# Tuning an antibody against the S4 domain of RluF

The target is the S4 RNA-binding domain of RluF, a dual-specificity RNA pseudouridine synthase from Escherichia coli O157:H7.

Target sequence: VRLNKYISESGICSRREADRYIEQGNVFLNGKRATIGDQVKPGDVVKVNGQLIEPREAEDLVLIAL

Starting antibody Fv: VH: QVQLVQSGAEVKKPGASVKVSCKAFGYTFTTYLMHWVRQAPGQGLEWVGWINPANGGTNYAQKFQGRVTMTRDTSISTAYMELSRLRSDDTAVYYCARGSGDIDGMAIWGQGTMVTVSS VL: DIQMTQSPSSVSASVGDRVTIACRASESVKKLVNWYQQRPGKAPQLLIYAASNLLSGVPSRFSGSGSGTDFTLTINSLQPEDFATYYCQQDLRFPYTFGGGTKLEIK

Computed backbone of the complex, before any changes:
Amino acid sequence: VRLNKYISESGICSRREADRYIEQGNVFLNGKRATIGDQVKPGDVVKVNGQLIEPREAEDLVLIAL
Amino acid sequence: QVQLVQSGAEVKKPGASVKVSCKAFGYTFTTYLMHWVRQAPGQGLEWVGWINPANGGTNYAQKFQGRVTMTRDTSISTAYMELSRLRSDDTAVYYCARGSGDIDGMAIWGQGTMVTVSS
Amino acid sequence: DIQMTQSPSSVSASVGDRVTIACRASESVKKLVNWYQQRPGKAPQLLIYAASNLLSGVPSRFSGSGSGTDFTLTINSLQPEDFATYYCQQDLRFPYTFGGGTKLEIK
């Protein structure tokens, strides 16, 4: 799945806002700074400013300070 | 070939500040968070914070908030940690450490910088 | 803050022994636990990430397990070079925190 969709499905933001977070350099995929268009595979770890992001239905709400 | 090289040992008096440098080699400096971790003599590891070299953003452990400043100079691939209002319990080895592209752990560590605070 | 409690704080063992080190988080950290080895006078070295994945080049006698709050590092058939201090660490959220360490000494 595309990274911006993955982030938006966590409930923290829209897809366009997720692209902005990625462009700002604040999103990391498996510890490496992500780029627009990156894909998320099963088992990948996505962090925004060092905090784990997961799809909303899997976990309680996560607050991300940006 | 990936390597982090830190500045040399420092001896400081209480109340002073220290600035430790960490120069990155062998990779694109802005791609990974840079962490700082310290270790007092005979003690365990303590995370101080991180800097995002791409944009300069930082996050500090609460106990250091207000006393630590992390910066970087991307033109020379160097991160810095400055700790102010030093006291004797700040005596420690200070490490910089980088994550890895395939894993989320701190896989690459600098050699450490001993900071001694004594009157 | 998420507290990481390691046990034991030290262990004395012989070459060839099996050693297990425990790490307990004060709240769930899912699988986001890393294990480090530190030899005297050296920087820490990452052994295991995400609870159970060995870093490339780490001997297969090392293994990790756990999820949620309870994690273990196991060393099968200890070798002389394994005598060091071991740390667990969570990287789920800030501040990232380490366990207090386990010193593994030769008997």

The site is mostly loops, with Q24 in a helix and F28 and K47 on strands. Antibody residues carry HC (heavy chain) or LC (light chain), and unprefixed residues are the target's. Numbering is sequential along each chain. All structures and binding outcomes here are computed predictions, not assay results.

## 1. HC T31G and HC A54Y

HC T31 rests against K32 and shares a backbone hydrogen bond with R33, which HC A54 also touches. With both changes installed, the antibody is predicted to be a better binder, and it becomes the best design so far.

HC G31 keeps the backbone bond, while HC Y54 spreads across Q24, G25 and R33. HC T30 gains a hydrogen bond to R33, and LC Y96 loses one to K47. The ring's wider coverage plausibly helps, though the changes are not separated here.

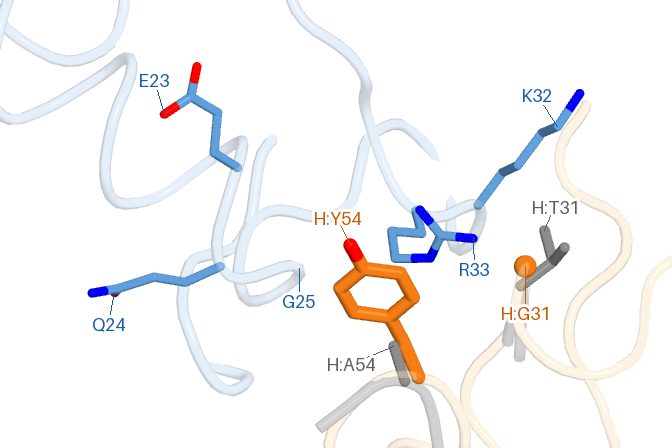
HC T31G and HC A54Y near Q24, G25, K32 and R33, with old side chains gray, new ones orange and target residues blue. Only one of the repeated predictions is pictured each time, with dashes for its possible hydrogen bonds; the text follows the consensus of the predictions, so the two can differ.

## 2. HC T30M

HC T30 hydrogen-bonds to R33 through both backbone and side chain. The model says methionine leaves binding about the same, so threonine stays. Only the backbone bond survives, suggesting that the hydroxyl adds little.

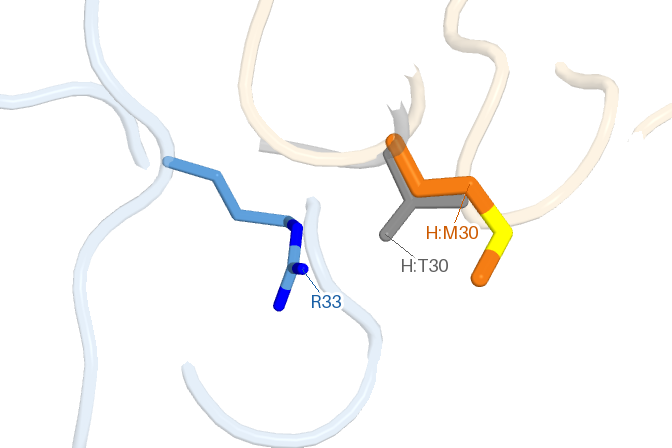
HC T30M beside R33.

## 3. HC G31E and HC N52R

HC G31 pairs with the R33 backbone, while HC N52 bonds to the G25 backbone and touches F28. Predicted affinity falls relative to the best design so far, and both changes are dropped.

The antibody docks differently, with HC R52 bonding to N49 and HC E31 finding no stable partner. One or both larger, charged side chains may fit the original arrangement poorly.

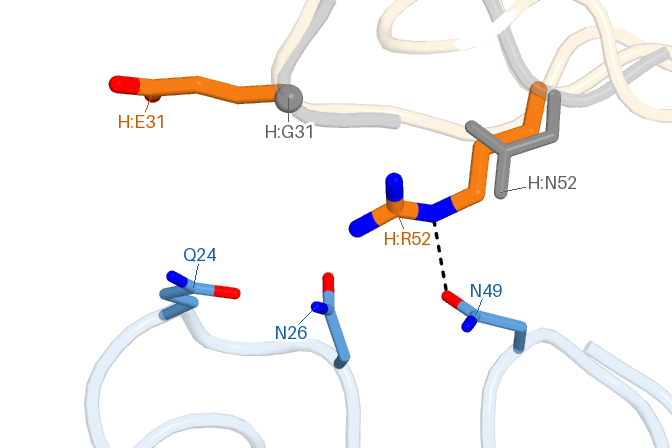
HC N52R and HC G31E with Q24, N26 and N49, the old binder overlaid on the new pose.

## 4. HC D102N and LC Y96R

HC D102 grazes N30, and LC Y96 hydrogen-bonds to the G50 backbone. This variant shows a large loss in computed affinity and is discarded.

In a different pose, HC N102 pairs backbones with R33. LC R96 still reaches G50 but puts a positive charge beside K47, so repulsion is a likely contributor.

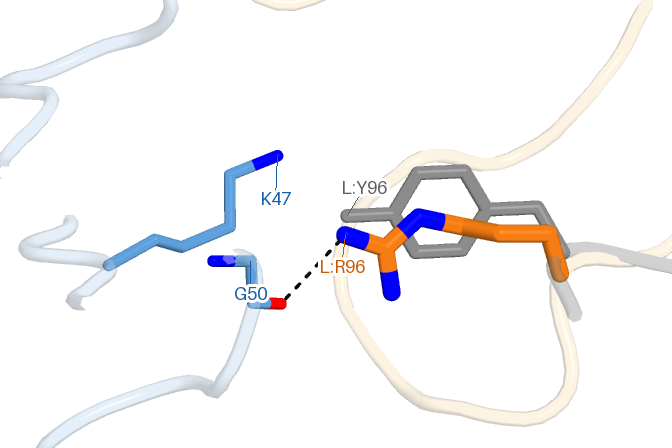
LC Y96R near K47 and G50.

## 5. LC K30F

LC K30 lies against L52 and E54, forming a salt bridge with the latter. The model classes the change as affinity-reducing, so lysine stays. Phenylalanine still touches E54 but leaves L52 and cannot pair with the acid's charge, which probably explains the loss.

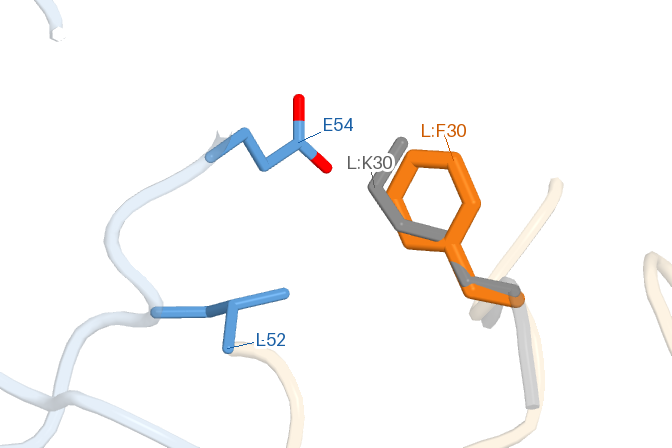
LC K30F beside L52 and E54.

## 6. HC N52V and LC F94M

HC N52 contacts the G25 backbone and F28, while LC F94 only brushes G50. With these changes, the antibody is expected to be an equivalent binder, and neither is kept.

Valine retains F28 but loses the G25 bond, and methionine settles against G50. New backbone bonds, from HC L33 to target G31 and LC L92 to L52, may offset the lost contacts.

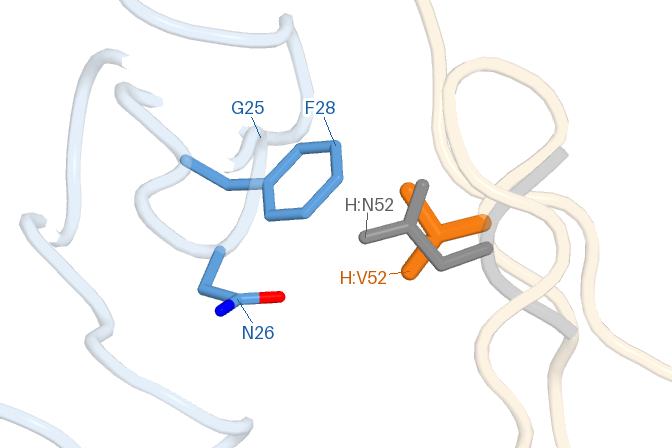
HC N52V near G25, N26 and F28.

## 7. HC I103T and LC L32M

HC I103 skims N30, and LC L32 sits against V45 and L52. The model says this pair strengthens the interface, so both carry forward.

HC T103 and HC D102 now form backbone bonds with N30, while LC M32 keeps only L52. LC Y96 switches its hydrogen bond from G50 to K47. A better-seated heavy-chain loop could explain the gain, but neither change can take sole credit.

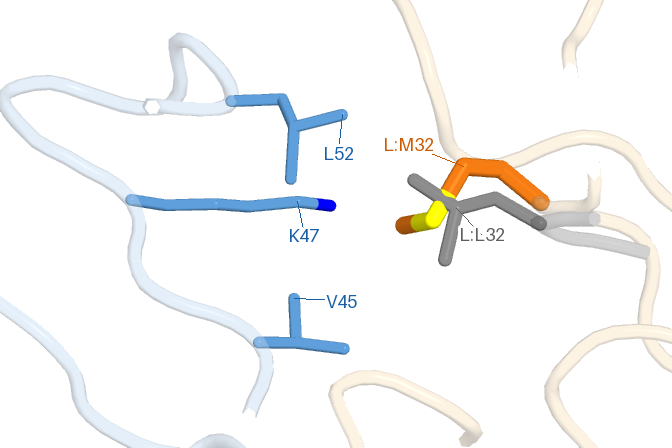
LC L32M near V45, K47 and L52.

## 8. HC G31Q

HC G31 holds R33 backbone to backbone. Predicted affinity is maintained after the change, and glycine stays. Glutamine makes the same bond, suggesting that this contact does not require a tiny residue.

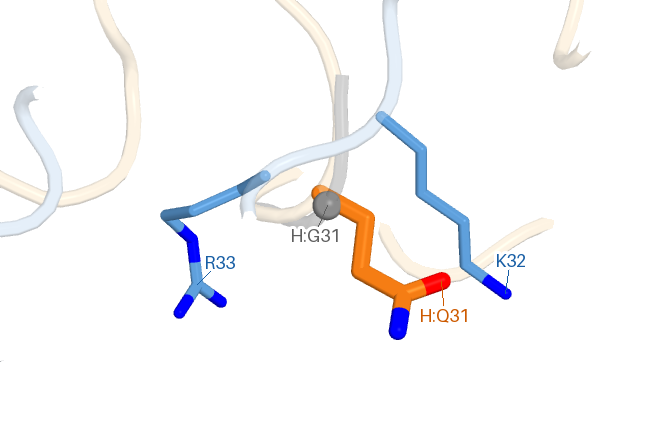
HC G31Q beside K32 and R33.

## 9. HC G31E and HC Y54D

HC G31 bonds to R33, and HC Y54 covers Q24, G25 and R33. The result is a predicted loss in affinity, and the pair is set aside.

HC E31 keeps the backbone bond and touches K32, while HC D54 forms a salt bridge with R33. However, the ring's contacts with Q24 and G25 disappear, as do the backbone bonds to N30. Matching charges apparently cannot make up for this.

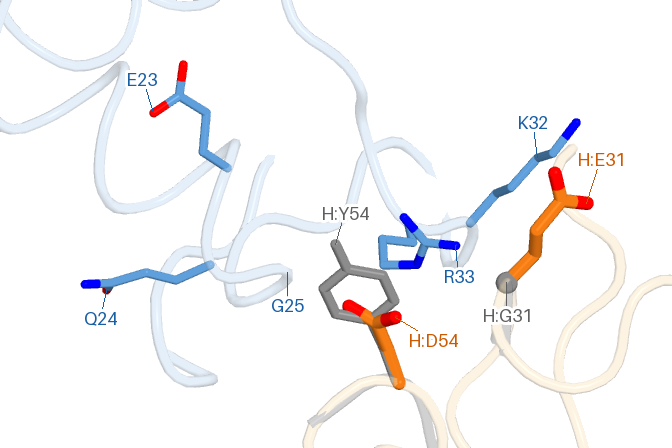
HC Y54D and HC G31E near Q24, G25, K32 and R33.

## 10. HC N55G and LC Y96Q

HC N55 hydrogen-bonds to N26 and the Q24 backbone, and LC Y96 to K47. The prediction is affinity-reducing, so neither change is kept. Glycine makes no lasting contact and glutamine scarcely reaches K47, so lost bonds at either position could be responsible.

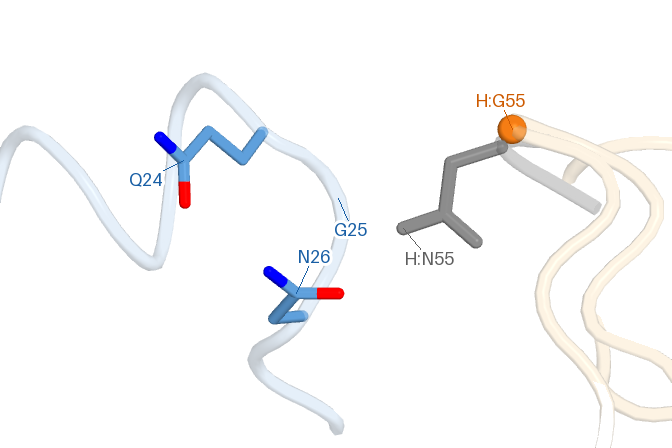
HC N55G near Q24, G25 and N26.

## 11. HC N55S

Here HC N55, the partner of Q24 and N26, changes alone. With serine installed, the antibody is predicted to be a poorer binder, and asparagine stays.

Serine has no consistent contact, and the antibody adopts another pose. The longer amide, which both donates and accepts hydrogen bonds, probably helps anchor this loop.

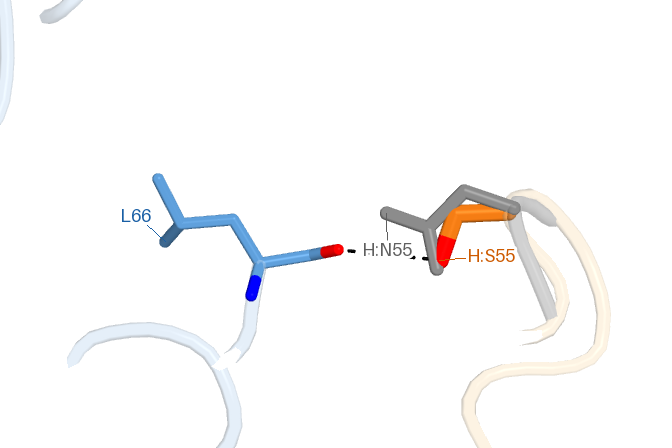
HC N55S with target L66, the old binder overlaid on the new pose.

## 12. HC Y54N

HC Y54 lies across Q24, G25 and R33. The model says asparagine weakens the interface, so tyrosine remains.

HC N54 hardly reaches Q24, and the pose shifts. HC T30 and HC G31 lose their bonds to R33, although other contacts form with N49 and R33. The ring seems to provide packing and to hold its neighbors in place.

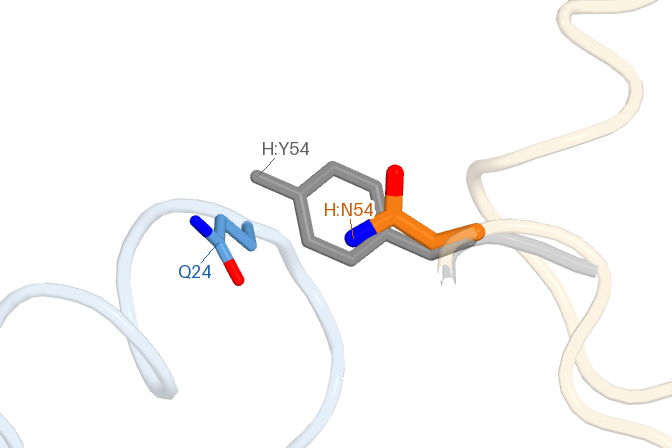
HC Y54N near Q24, the old binder overlaid on the new pose.

## 13. HC T103D and LC D91E

HC T103 and LC D91 use their backbones to bond to N30 and K47, respectively. Computed affinity holds level with the best design so far, which is unchanged.

LC E91 keeps its bond, but the N30 bonds and the salt bridge from HC D104 to K47 vanish, while LC M32 gains V45. The contacts do not readily explain why this costs so little.

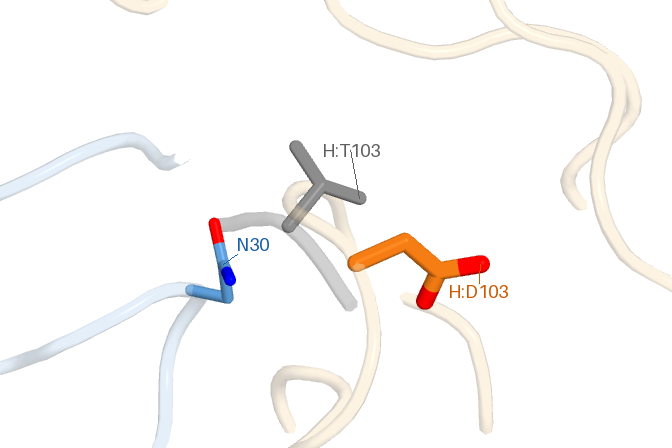
HC T103D beside N30.

## 14. LC F94Y

LC F94 now rests on G50. This variant shows essentially no change in predicted affinity and is not adopted. Tyrosine keeps the packing and adds a bond to the G50 backbone, which may merely repay the cost of taking its hydroxyl out of water.

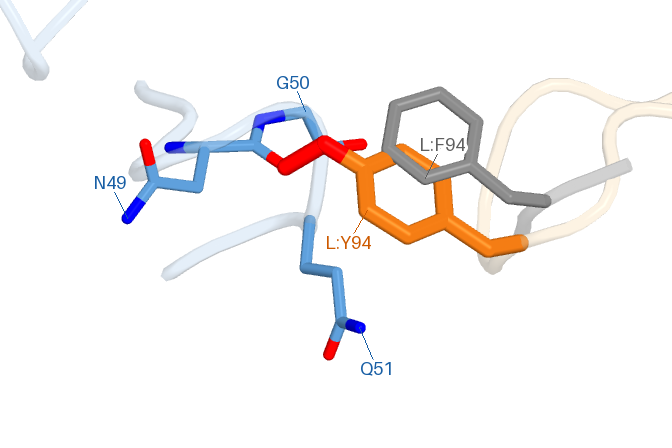
LC F94Y near N49, G50 and Q51.

## 15. LC F94N

The starting point is again LC F94 resting on G50. The model classes asparagine as affinity-enhancing, and it joins the best design so far.

LC N94 hydrogen-bonds to the N49 backbone. HC W50 now meets G50, LC R93 meets Q51, and LC L92 pairs backbones with L52, though HC D102 loses its N30 bond. A smaller polar residue may let its neighbors close around this target loop.

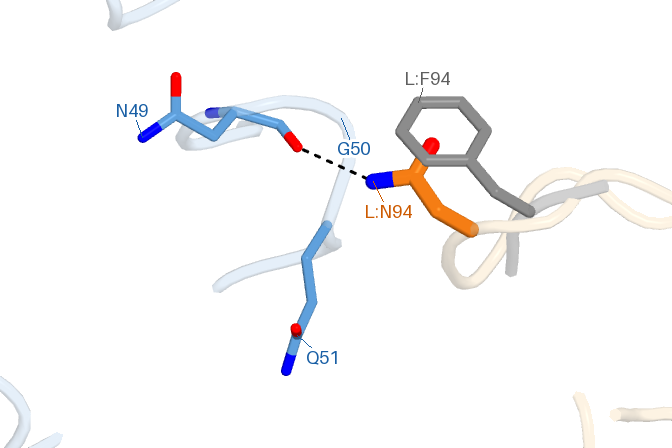
LC F94N near N49, G50 and Q51.

## 16. LC M32T and LC Y96S

LC M32 touches L52, while LC Y96 bonds to K47 and G50 and leans on the latter. With both changes installed, the antibody is predicted to bind less well, so neither is kept.

Threonine still touches L52, but serine loses hold of the target. Packing of HC W50 against G50 and HC D104 against K47 also goes. Losing the tyrosine is the likelier cause, though it is not isolated.

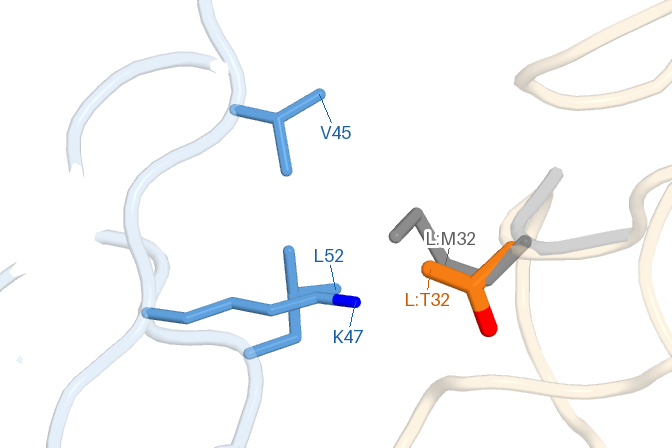
LC M32T near V45, K47 and L52.

## The resulting design

The best design overall carries HC T31G, HC A54Y, HC I103T, LC L32M and LC F94N. It is predicted to bind far better than the start, with a confidently modelled interface.

Final sequence: VH: QVQLVQSGAEVKKPGASVKVSCKAFGYTFTGYLMHWVRQAPGQGLEWVGWINPYNGGTNYAQKFQGRVTMTRDTSISTAYMELSRLRSDDTAVYYCARGSGDTDGMAIWGQGTMVTVSS VL: DIQMTQSPSSVSASVGDRVTIACRASESVKKMVNWYQQRPGKAPQLLIYAASNLLSGVPSRFSGSGSGTDFTLTINSLQPEDFATYYCQQDLRNPYTFGGGTKLEIK

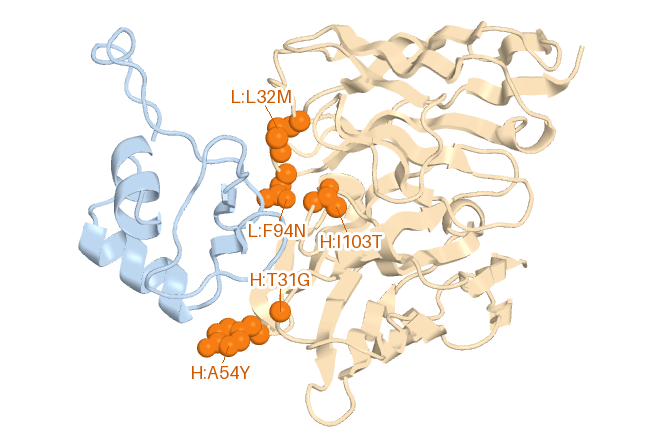
The final complex, with the target pale blue, the binder pale orange and side chains that differ from the start as orange spheres.

## What this target wants

On the heavy chain, the predictions favor a broad aromatic side chain, HC Y54, over Q24, G25 and R33, and an amide, HC N55, bonding to Q24 and N26. HC T30 and HC G31 hold R33 largely through their backbones and tolerate some substitution, while HC L33 covers F28.

On the light chain, they favor a positive LC K30 opposite E54 and a small polar LC N94 at the N49 backbone. Nonpolar LC M32 and LC L92 cover L52. Target K47 is met by LC Y96 and the acids LC D91 and HC D104, although the latter's salt bridge appears dispensable.

The predictions argue against shrinking HC Y54 or HC N55, removing the charge of LC K30, or placing a positive charge near K47. Replacing LC Y96 or putting glutamate at HC 31 also looks unfavorable, though that evidence comes only from paired changes.